Side-chain swaps in a minibinder against the toxin MazF

The target is the toxin MazF from Streptococcus.

Target sequence: MNDIEVYSVLVSCINYADGTGSKIRPAVVVKFNNEVIRTYRLTTKYENKSDYIKSQYLEVIDWAKANLKRRSWIDTIQYYDLENKGFNIKIIGKLSDRDIERLKDFLKGRGL

Starting binder sequence: SEAFDRVQDAIYDLSEDDRPNDVSDDLLAKIWFALAGAEDGTAEELARVVRSAFDRFVAENGDRIARQSARSGGDELAALRRILDRLLEALQ

Predicted structure:
């Protein structure tokens, strides 16, 4: 039984909006109901992005506490919605308290 | 089941390997979806699902696998079989 919370970190199949395909990737839960889980994807690709793109990424400072495998950034450019079906998602952890507050502040600053 | 959790963990671990490519990413996604609804399965039942999804993928994607081998200079089918072996090992 998945015990999802806002700011859980999950792994699932993420369908990229630009049509480049689907991948098994981690994501951060920002909102959910019984049918849909709204997420921001997590990425490890940061260094070669434009300054405009980087301004929309938030580093996860405590990535190891969230059970991520390496340094990661929350990509807030767009939502990725998933069906809320327990067998299609795996909860692996949760953002630390300080990363939760950083994300809240970051989203507020961007009008999100 | 614990076996279901182990195979999902293994899929995530493999998705984070240093040399991702579109073919192996698609295989992992196909296996992930094939496991849908089998969360209560035994290790043996899950192994059958994984093997079946793998066999179907290879049968349907022969041209893509050959093109990836040509691009990389390696044996992509062998790489995909190593993925299968790691998933089956996780179920054992």
């Amino acid at each position: 039984m998945n015990d999802i919370e806002v700011y859980s970190v999950l792994v699932s199949c993420i369908n990229y909006a630009d049509g480049t395909g689907s991948k098994i990737r981690p994501a951060v839960v920002v909102k959910f109901n019984n049918e849909v889980i709204r997420t921001y994807r997590l990425t490890t690709k940061y260094e070669n992005k434009s300054d405009y793109i980087k301004s929309q990424y938030l580093e996860v400072i405590d990535w190891a506490k969230a059970n991520l495998k390496r340094r990661s950034w929350i990509d807030t450019i767009q939502y990725y919605d998933l069906e809320n079906k327990g067998f299609n998602i795996k909860i692996i952890g949760k953002l630390s308290d300080r990363d939760i507050e950083r994300l809240k502040d970051f989203l507020k600053g961007r009008g999100l | 089941s614990e076996a279901f959790d182990r195979v999902q963990d293994a899929i995530y671990d493999l998705s984070e390997d240093d040399r991702p490519n579109d073919v192996s990413d698609d295989l992992l996604a196909k296996i992930w979806f094939a496991l849908a609804g089998a969360e209560d399965g035994t290790a043996e039942e899950l192994a059958r699902v994984v093997r079946s999804a793998f066999d179907r993928f290879v049968a349907e994607n022969g041209d893509r696998i050959a093109r990836q081998s040509a691009r990389s200079g390696g044996d992509e089918l062998a790489a995909l079989r190593r993925i299968l072996d790691r998933l089956l090992e996780a179920l054992q």

Every structure and effect on binding described here is computed by a prediction model, not measured.

The mutant Ala29→Val/Ala36→Gly/Glu39→Gln is predicted to improve binding over the starting design and becomes the incumbent. In the binder's second helix, Ala29 only grazes target Cys13 and Ile24, whereas the larger valine fits against both, plus Ser22 and Lys23. Gly36 gives up packing on target Phe87, which Gln39 in the following loop takes over. Better filling at position 29 plausibly helps, although no swap is tested alone.

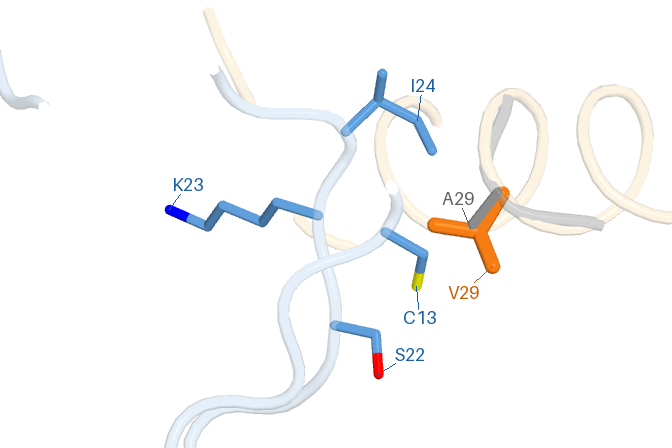
Ala29→Val beside target Cys13, Ser22, Lys23 and Ile24, with the old side chain gray, the new one orange and target residues blue. In every panel, a dashed line is a polar contact in that particular model; only those that persist from model to model count as bonds in the text.

Phe4→Gln/Asp9→Leu/Glu16→Met, all in the first helix, is expected to reduce affinity. Position 4 loses a faint contact with target Phe87. The two hydrophobic swaps remove salt bridges from Asp9 to target Lys90 and from Glu16 to target Arg25 and Arg70. New contacts, including Met16 against target Pro26, apparently do not compensate.

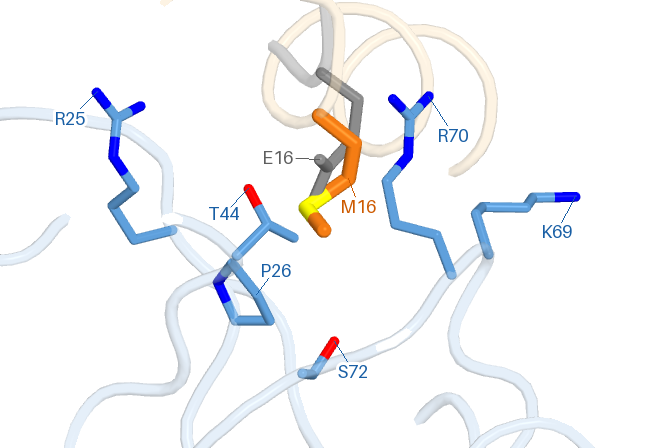
Glu16→Met near target Arg25, Pro26, Lys69 and Arg70.

Ser15→Ala/Phe33→Asn/Gly74→Arg is predicted to be neutral, so the incumbent stays. Ala15 cannot make serine's hydrogen bond to the backbone of target Ile24 but still rests on that residue. Asn33 retains little of the ring's contact with target Cys13 and Asn88, and Arg74 makes no lasting contact. Binder Asp17 newly engages target Arg25 and Thr43, perhaps offsetting these losses.

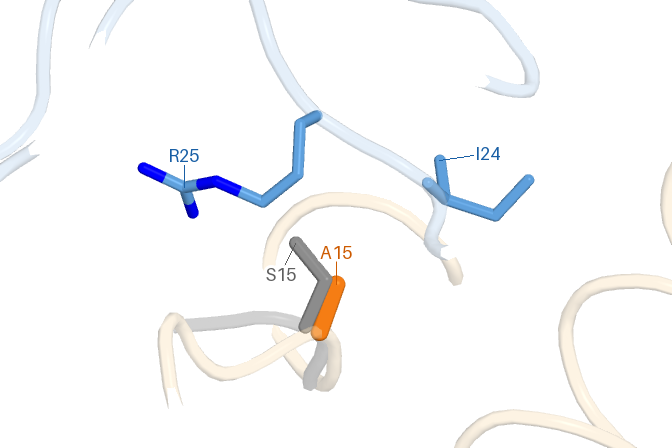
Ser15→Ala with target Ile24 and Arg25.

Gln8→Met/Glu16→Asp/Leu28→Pro is predicted to impair binding. Position 8 loosens its contact with target Lys90, and the shorter Asp16 pairs with target Lys23 instead of Arg25 and Arg70. Proline, which lacks a backbone amide hydrogen, may also disturb the second helix, where neighboring Val29 comes away from target Cys13.

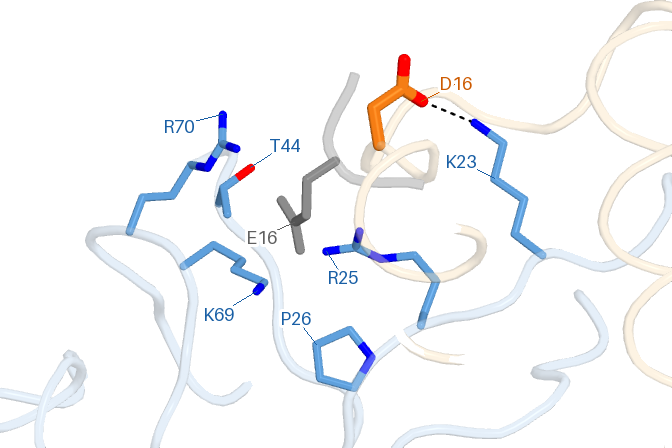
Glu16→Asp among target Lys23, Arg25, Lys69 and Arg70.

For Tyr12→Gln/Ser15→Tyr/Val29→Met, the predicted effect is strongly deleterious. The binder cannot be placed reliably, so its new contacts are unknown. Possible causes are the loss of the Tyr12 ring, which spans target Val11, Pro26, Lys69 and Ile92, and crowding of target Ile24 by larger side chains at 15 and 29.

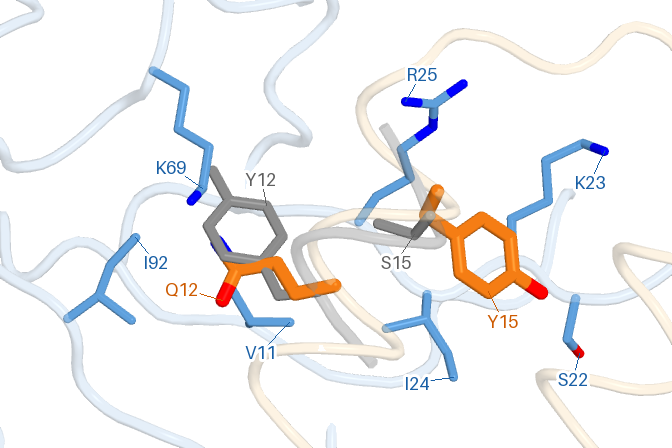
Tyr12→Gln/Ser15→Tyr with target Val11, Ile24, Lys69 and Ile92.

Glu16→Pro/Phe33→Tyr/Gln39→Val is expected to reduce affinity sharply. Tyr33 preserves the packing on target Cys13 and Asn88, but Val39 hardly reaches target Phe87. Pro16 makes none of glutamate's contacts, and binder Ser15 and Asp18 lose polar contacts too, suggesting that proline distorts the end of the first helix.

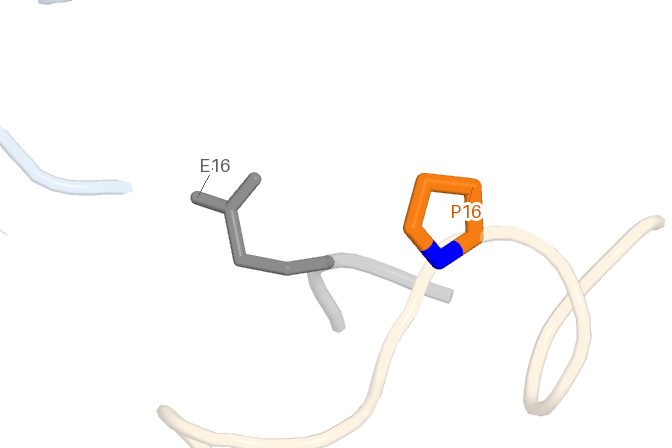
Glu16→Pro, with the old binder overlaid on the new pose.

Asp13→Phe/Val29→Lys/Phe33→Leu is predicted to impair binding severely. Phe13 trades a salt bridge with target Lys69 for a backbone hydrogen bond. Lys29 hydrogen-bonds to target Ser22 but leaves Lys23 and Ile24, while Leu33 withdraws from target Cys13. Removing an acid and adding a base probably suits this positively charged surface poorly.

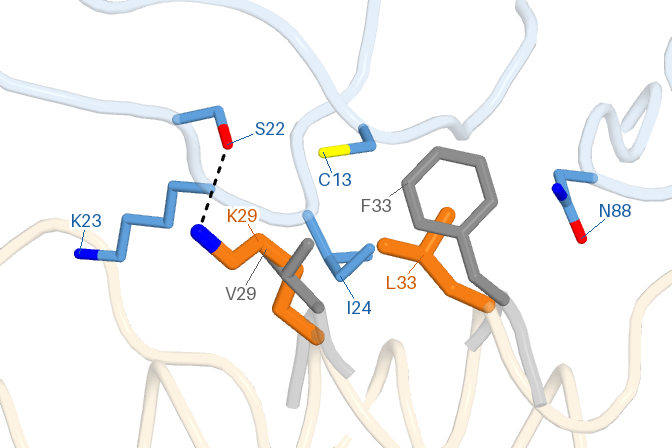
Val29→Lys/Phe33→Leu beside target Cys13, Ser22, Ile24 and Asn88.

Leu14→Ala/Ser15→Ala/Glu16→Met is expected to enhance affinity, and this mutant becomes the incumbent. Position 14 has no persistent target contact before or after, and Ala15 stays against target Ile24. Met16 forfeits two salt bridges but lies along target Lys69 and hydrogen-bonds through its backbone to target Arg70, while binder Asp25 picks up target Arg25. The polar groups of Ser15 and Glu16 thus seem dispensable. Because Ala15 and Met16 each appear earlier without a gain, the benefit cannot be assigned to one swap.

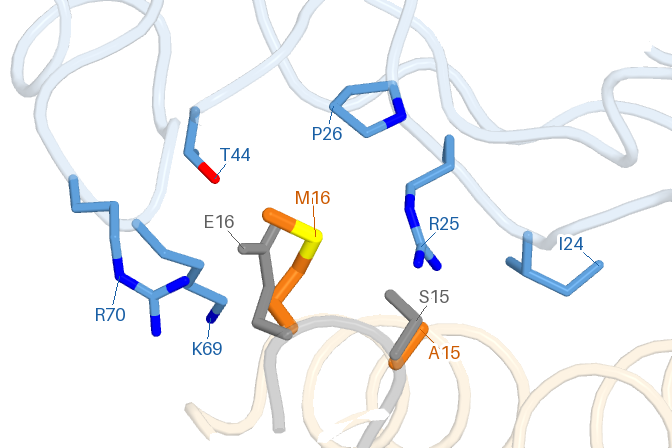
Ser15→Ala/Glu16→Met near target Ile24, Arg25, Lys69 and Arg70.

Against this incumbent, Asp5→Gln/Leu28→Phe/Val29→Ser is predicted to be highly deleterious. Gln5 turns a salt bridge with target Lys90 into a hydrogen bond, and Phe28, like leucine, merely brushes target Ile24. Ser29 replaces valine's broad packing with a hydrogen bond to target Ser22, probably a poor exchange beside the nonpolar target residues Cys13 and Ile24.

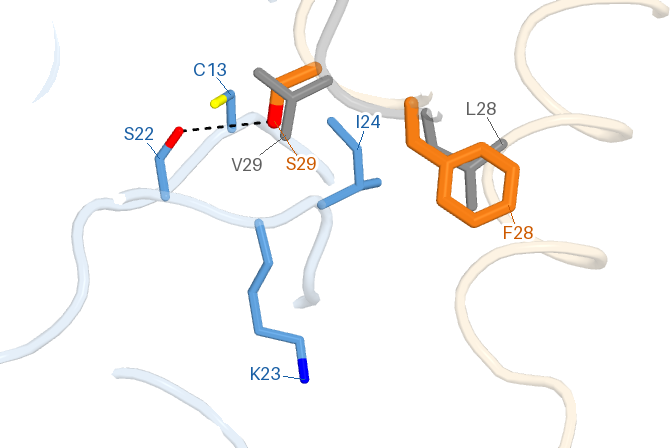
Leu28→Phe/Val29→Ser with target Cys13, Ser22, Lys23 and Ile24.

Ala15→Leu/Trp32→Val/Phe33→His is expected to reduce affinity greatly, and no dependable model of the complex emerges. In the incumbent, Trp32 covers target Val11, Ser12, Ile24 and Asn88 and hydrogen-bonds to the Asn88 backbone. Valine offers neither that reach nor a side-chain donor, though extra bulk at 15 and a more polar ring at 33 may contribute.

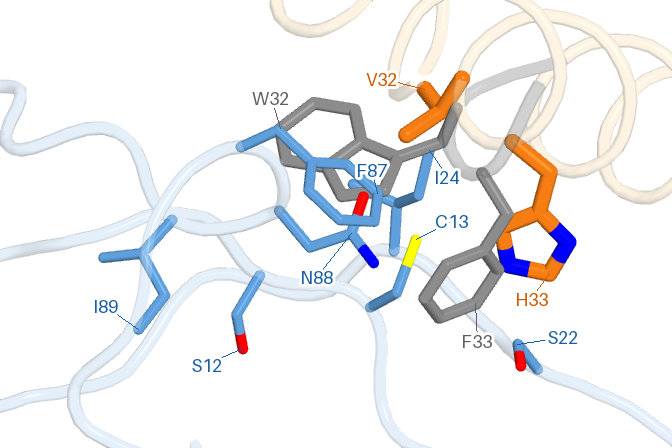
Trp32→Val/Phe33→His near target Ser12, Cys13, Ile24 and Asn88.

With Gln8→Asp/Trp32→His/Gln39→Ile, binding is predicted to be much impaired. Asp8 loses glutamine's hydrogen bond to the backbone of target Phe87 and its packing on target Lys90. The smaller His32 ring holds only target Ile24. Since Ile39 still meets target Phe87, positions 8 and 32 are the likelier causes.

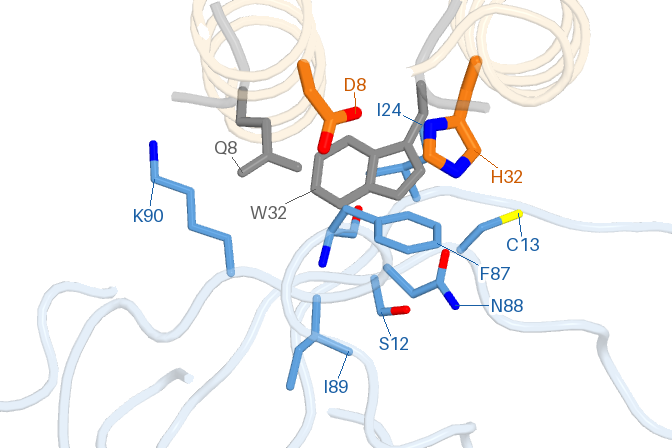
Gln8→Asp/Trp32→His with target Ile24, Phe87, Asn88 and Lys90.

Tyr12→Leu/Asp17→Ala/Asp25→Tyr is predicted to be strongly deleterious, leaving the binder's placement uncertain. In the incumbent, Asp17 only skims target Arg70, so the more probable costs are the broad ring at 12 and the salt bridge from Asp25 to target Arg25.

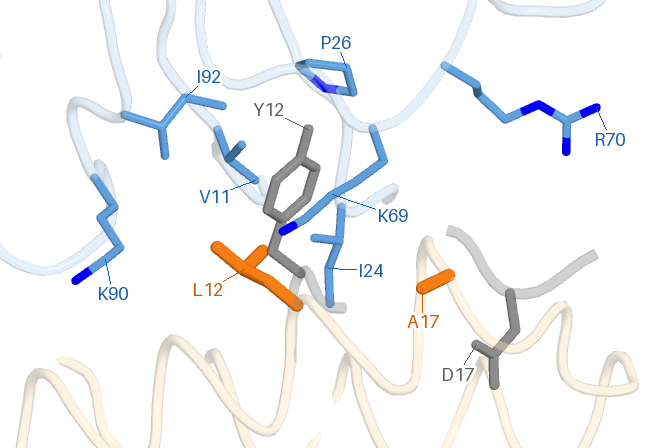
Tyr12→Leu/Asp17→Ala among target Val11, Pro26, Lys69, Arg70 and Ile92.

Asp5→Thr/Gln8→Phe/Asp25→Glu is expected to reduce affinity substantially. Glu25 keeps the salt bridge to target Arg25, and Phe8 leans on target Phe87 without glutamine's hydrogen bond, but positions 5 and 8 both release target Lys90. The binder shifts and Tyr12 leaves target Lys69 and Ile92, suggesting that Asp5 and Gln8 help position the first helix.

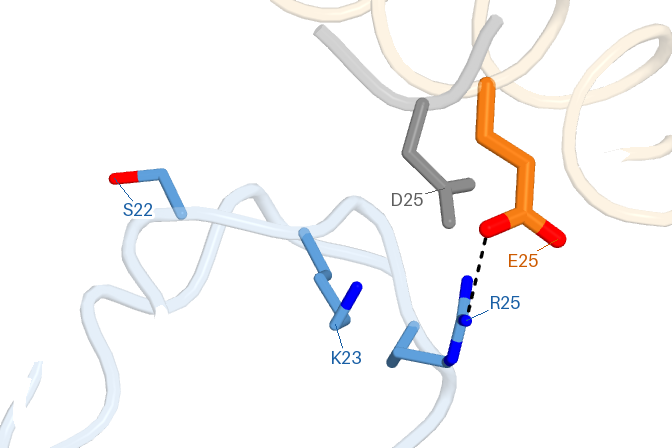
Asp25→Glu beside target Ser22, Lys23 and Arg25.

Asp5→Lys/Tyr12→Ser/Gln39→Phe is predicted to impair binding. Lys5 puts a like charge near target Lys90 in place of a salt bridge, and the small Ser12 reaches only target Val11. Phe39 maintains contact with target Phe87. Binder Met16 takes up target Pro26 and Ile92, which may cushion the loss of tyrosine.

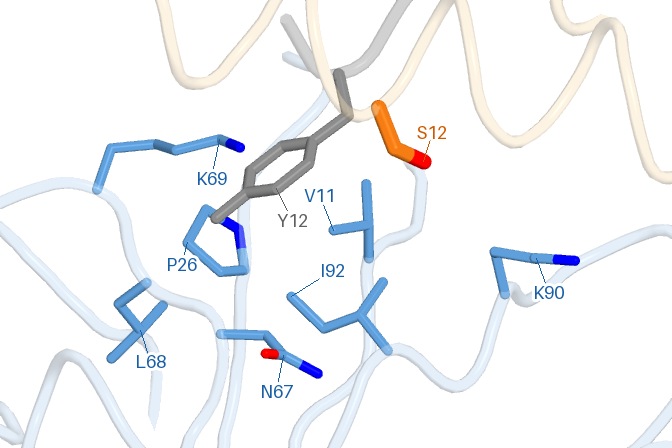
Tyr12→Ser with target Val11, Pro26, Lys69 and Ile92.

Pro20→Val/Asp25→Glu/Gly36→Ala is expected to leave affinity about unchanged and is not carried forward. Loop position 20 loses only a marginal contact with target Arg25, and Ala36 restores packing on target Phe87. Glu25 reproduces aspartate's contacts with target Lys23 and Arg25, so either acid appears to serve.

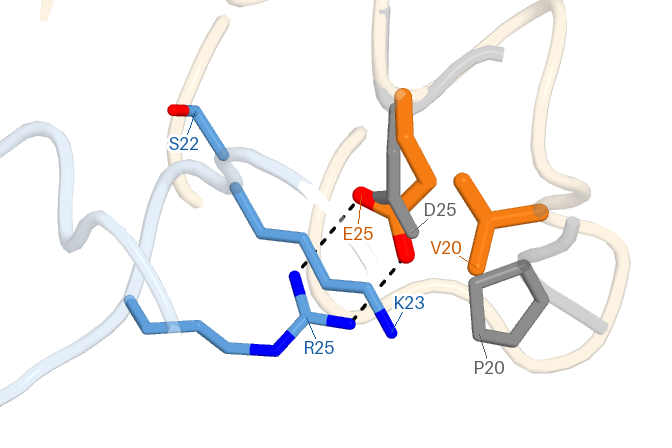
Pro20→Val/Asp25→Glu near target Ser22, Lys23 and Arg25.

Phe4→Tyr/Ile11→Gln/Ala15→Thr is predicted to impair binding severely. Tyr4 hydrogen-bonds to the backbone of target Phe87, while binder Gln8 loses its own bond there. Thr15 still lies against target Ile24, but Gln11 gives up isoleucine's contact with it. Placing polar groups around this hydrophobic target residue is a plausible cost.

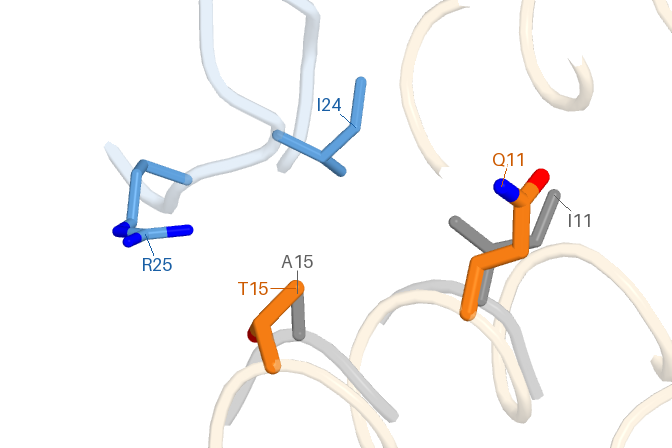
Ile11→Gln/Ala15→Thr with target Ile24 and Arg25.

The best design overall carries Leu14→Ala/Ser15→Ala/Glu16→Met/Ala29→Val/Ala36→Gly/Glu39→Gln. Together these swaps are expected to enhance affinity greatly over the starting design, and the interface is modelled with confidence.

Final binder sequence: SEAFDRVQDAIYDAAMDDRPNDVSDDLLVKIWFALGGAQDGTAEELARVVRSAFDRFVAENGDRIARQSARSGGDELAALRRILDRLLEALQ

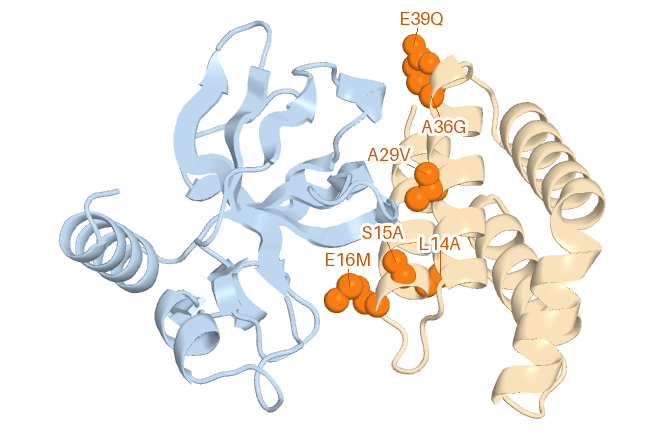
The final complex, with the target pale blue, the binder pale orange and side chains that differ from the start as orange spheres.

The predictions favor a hydrophobic center bordered by acids, though each position's role is inferred from combined swaps. The center calls for large aromatics, with Tyr12 over target Val11, Pro26, Lys69 and Ile92, and Trp32 bridging target Ile24 and Asn88. Nonpolar Ile11, a small residue at 15 and compact Val29 enclose target Ile24, while Phe33 covers target Cys13.

At the border, the predictions favor Asp5 and Asp9 facing target Lys90, Asp13 facing target Lys69, either acid at 25 facing target Arg25, and Gln8 bonded to the backbone of target Phe87. Methionine can serve at 16. They disfavor mutants that shrink the aromatics at 12 or 32, make 11 or 29 polar, remove the acids facing the target's lysines, or put proline into the interface helices.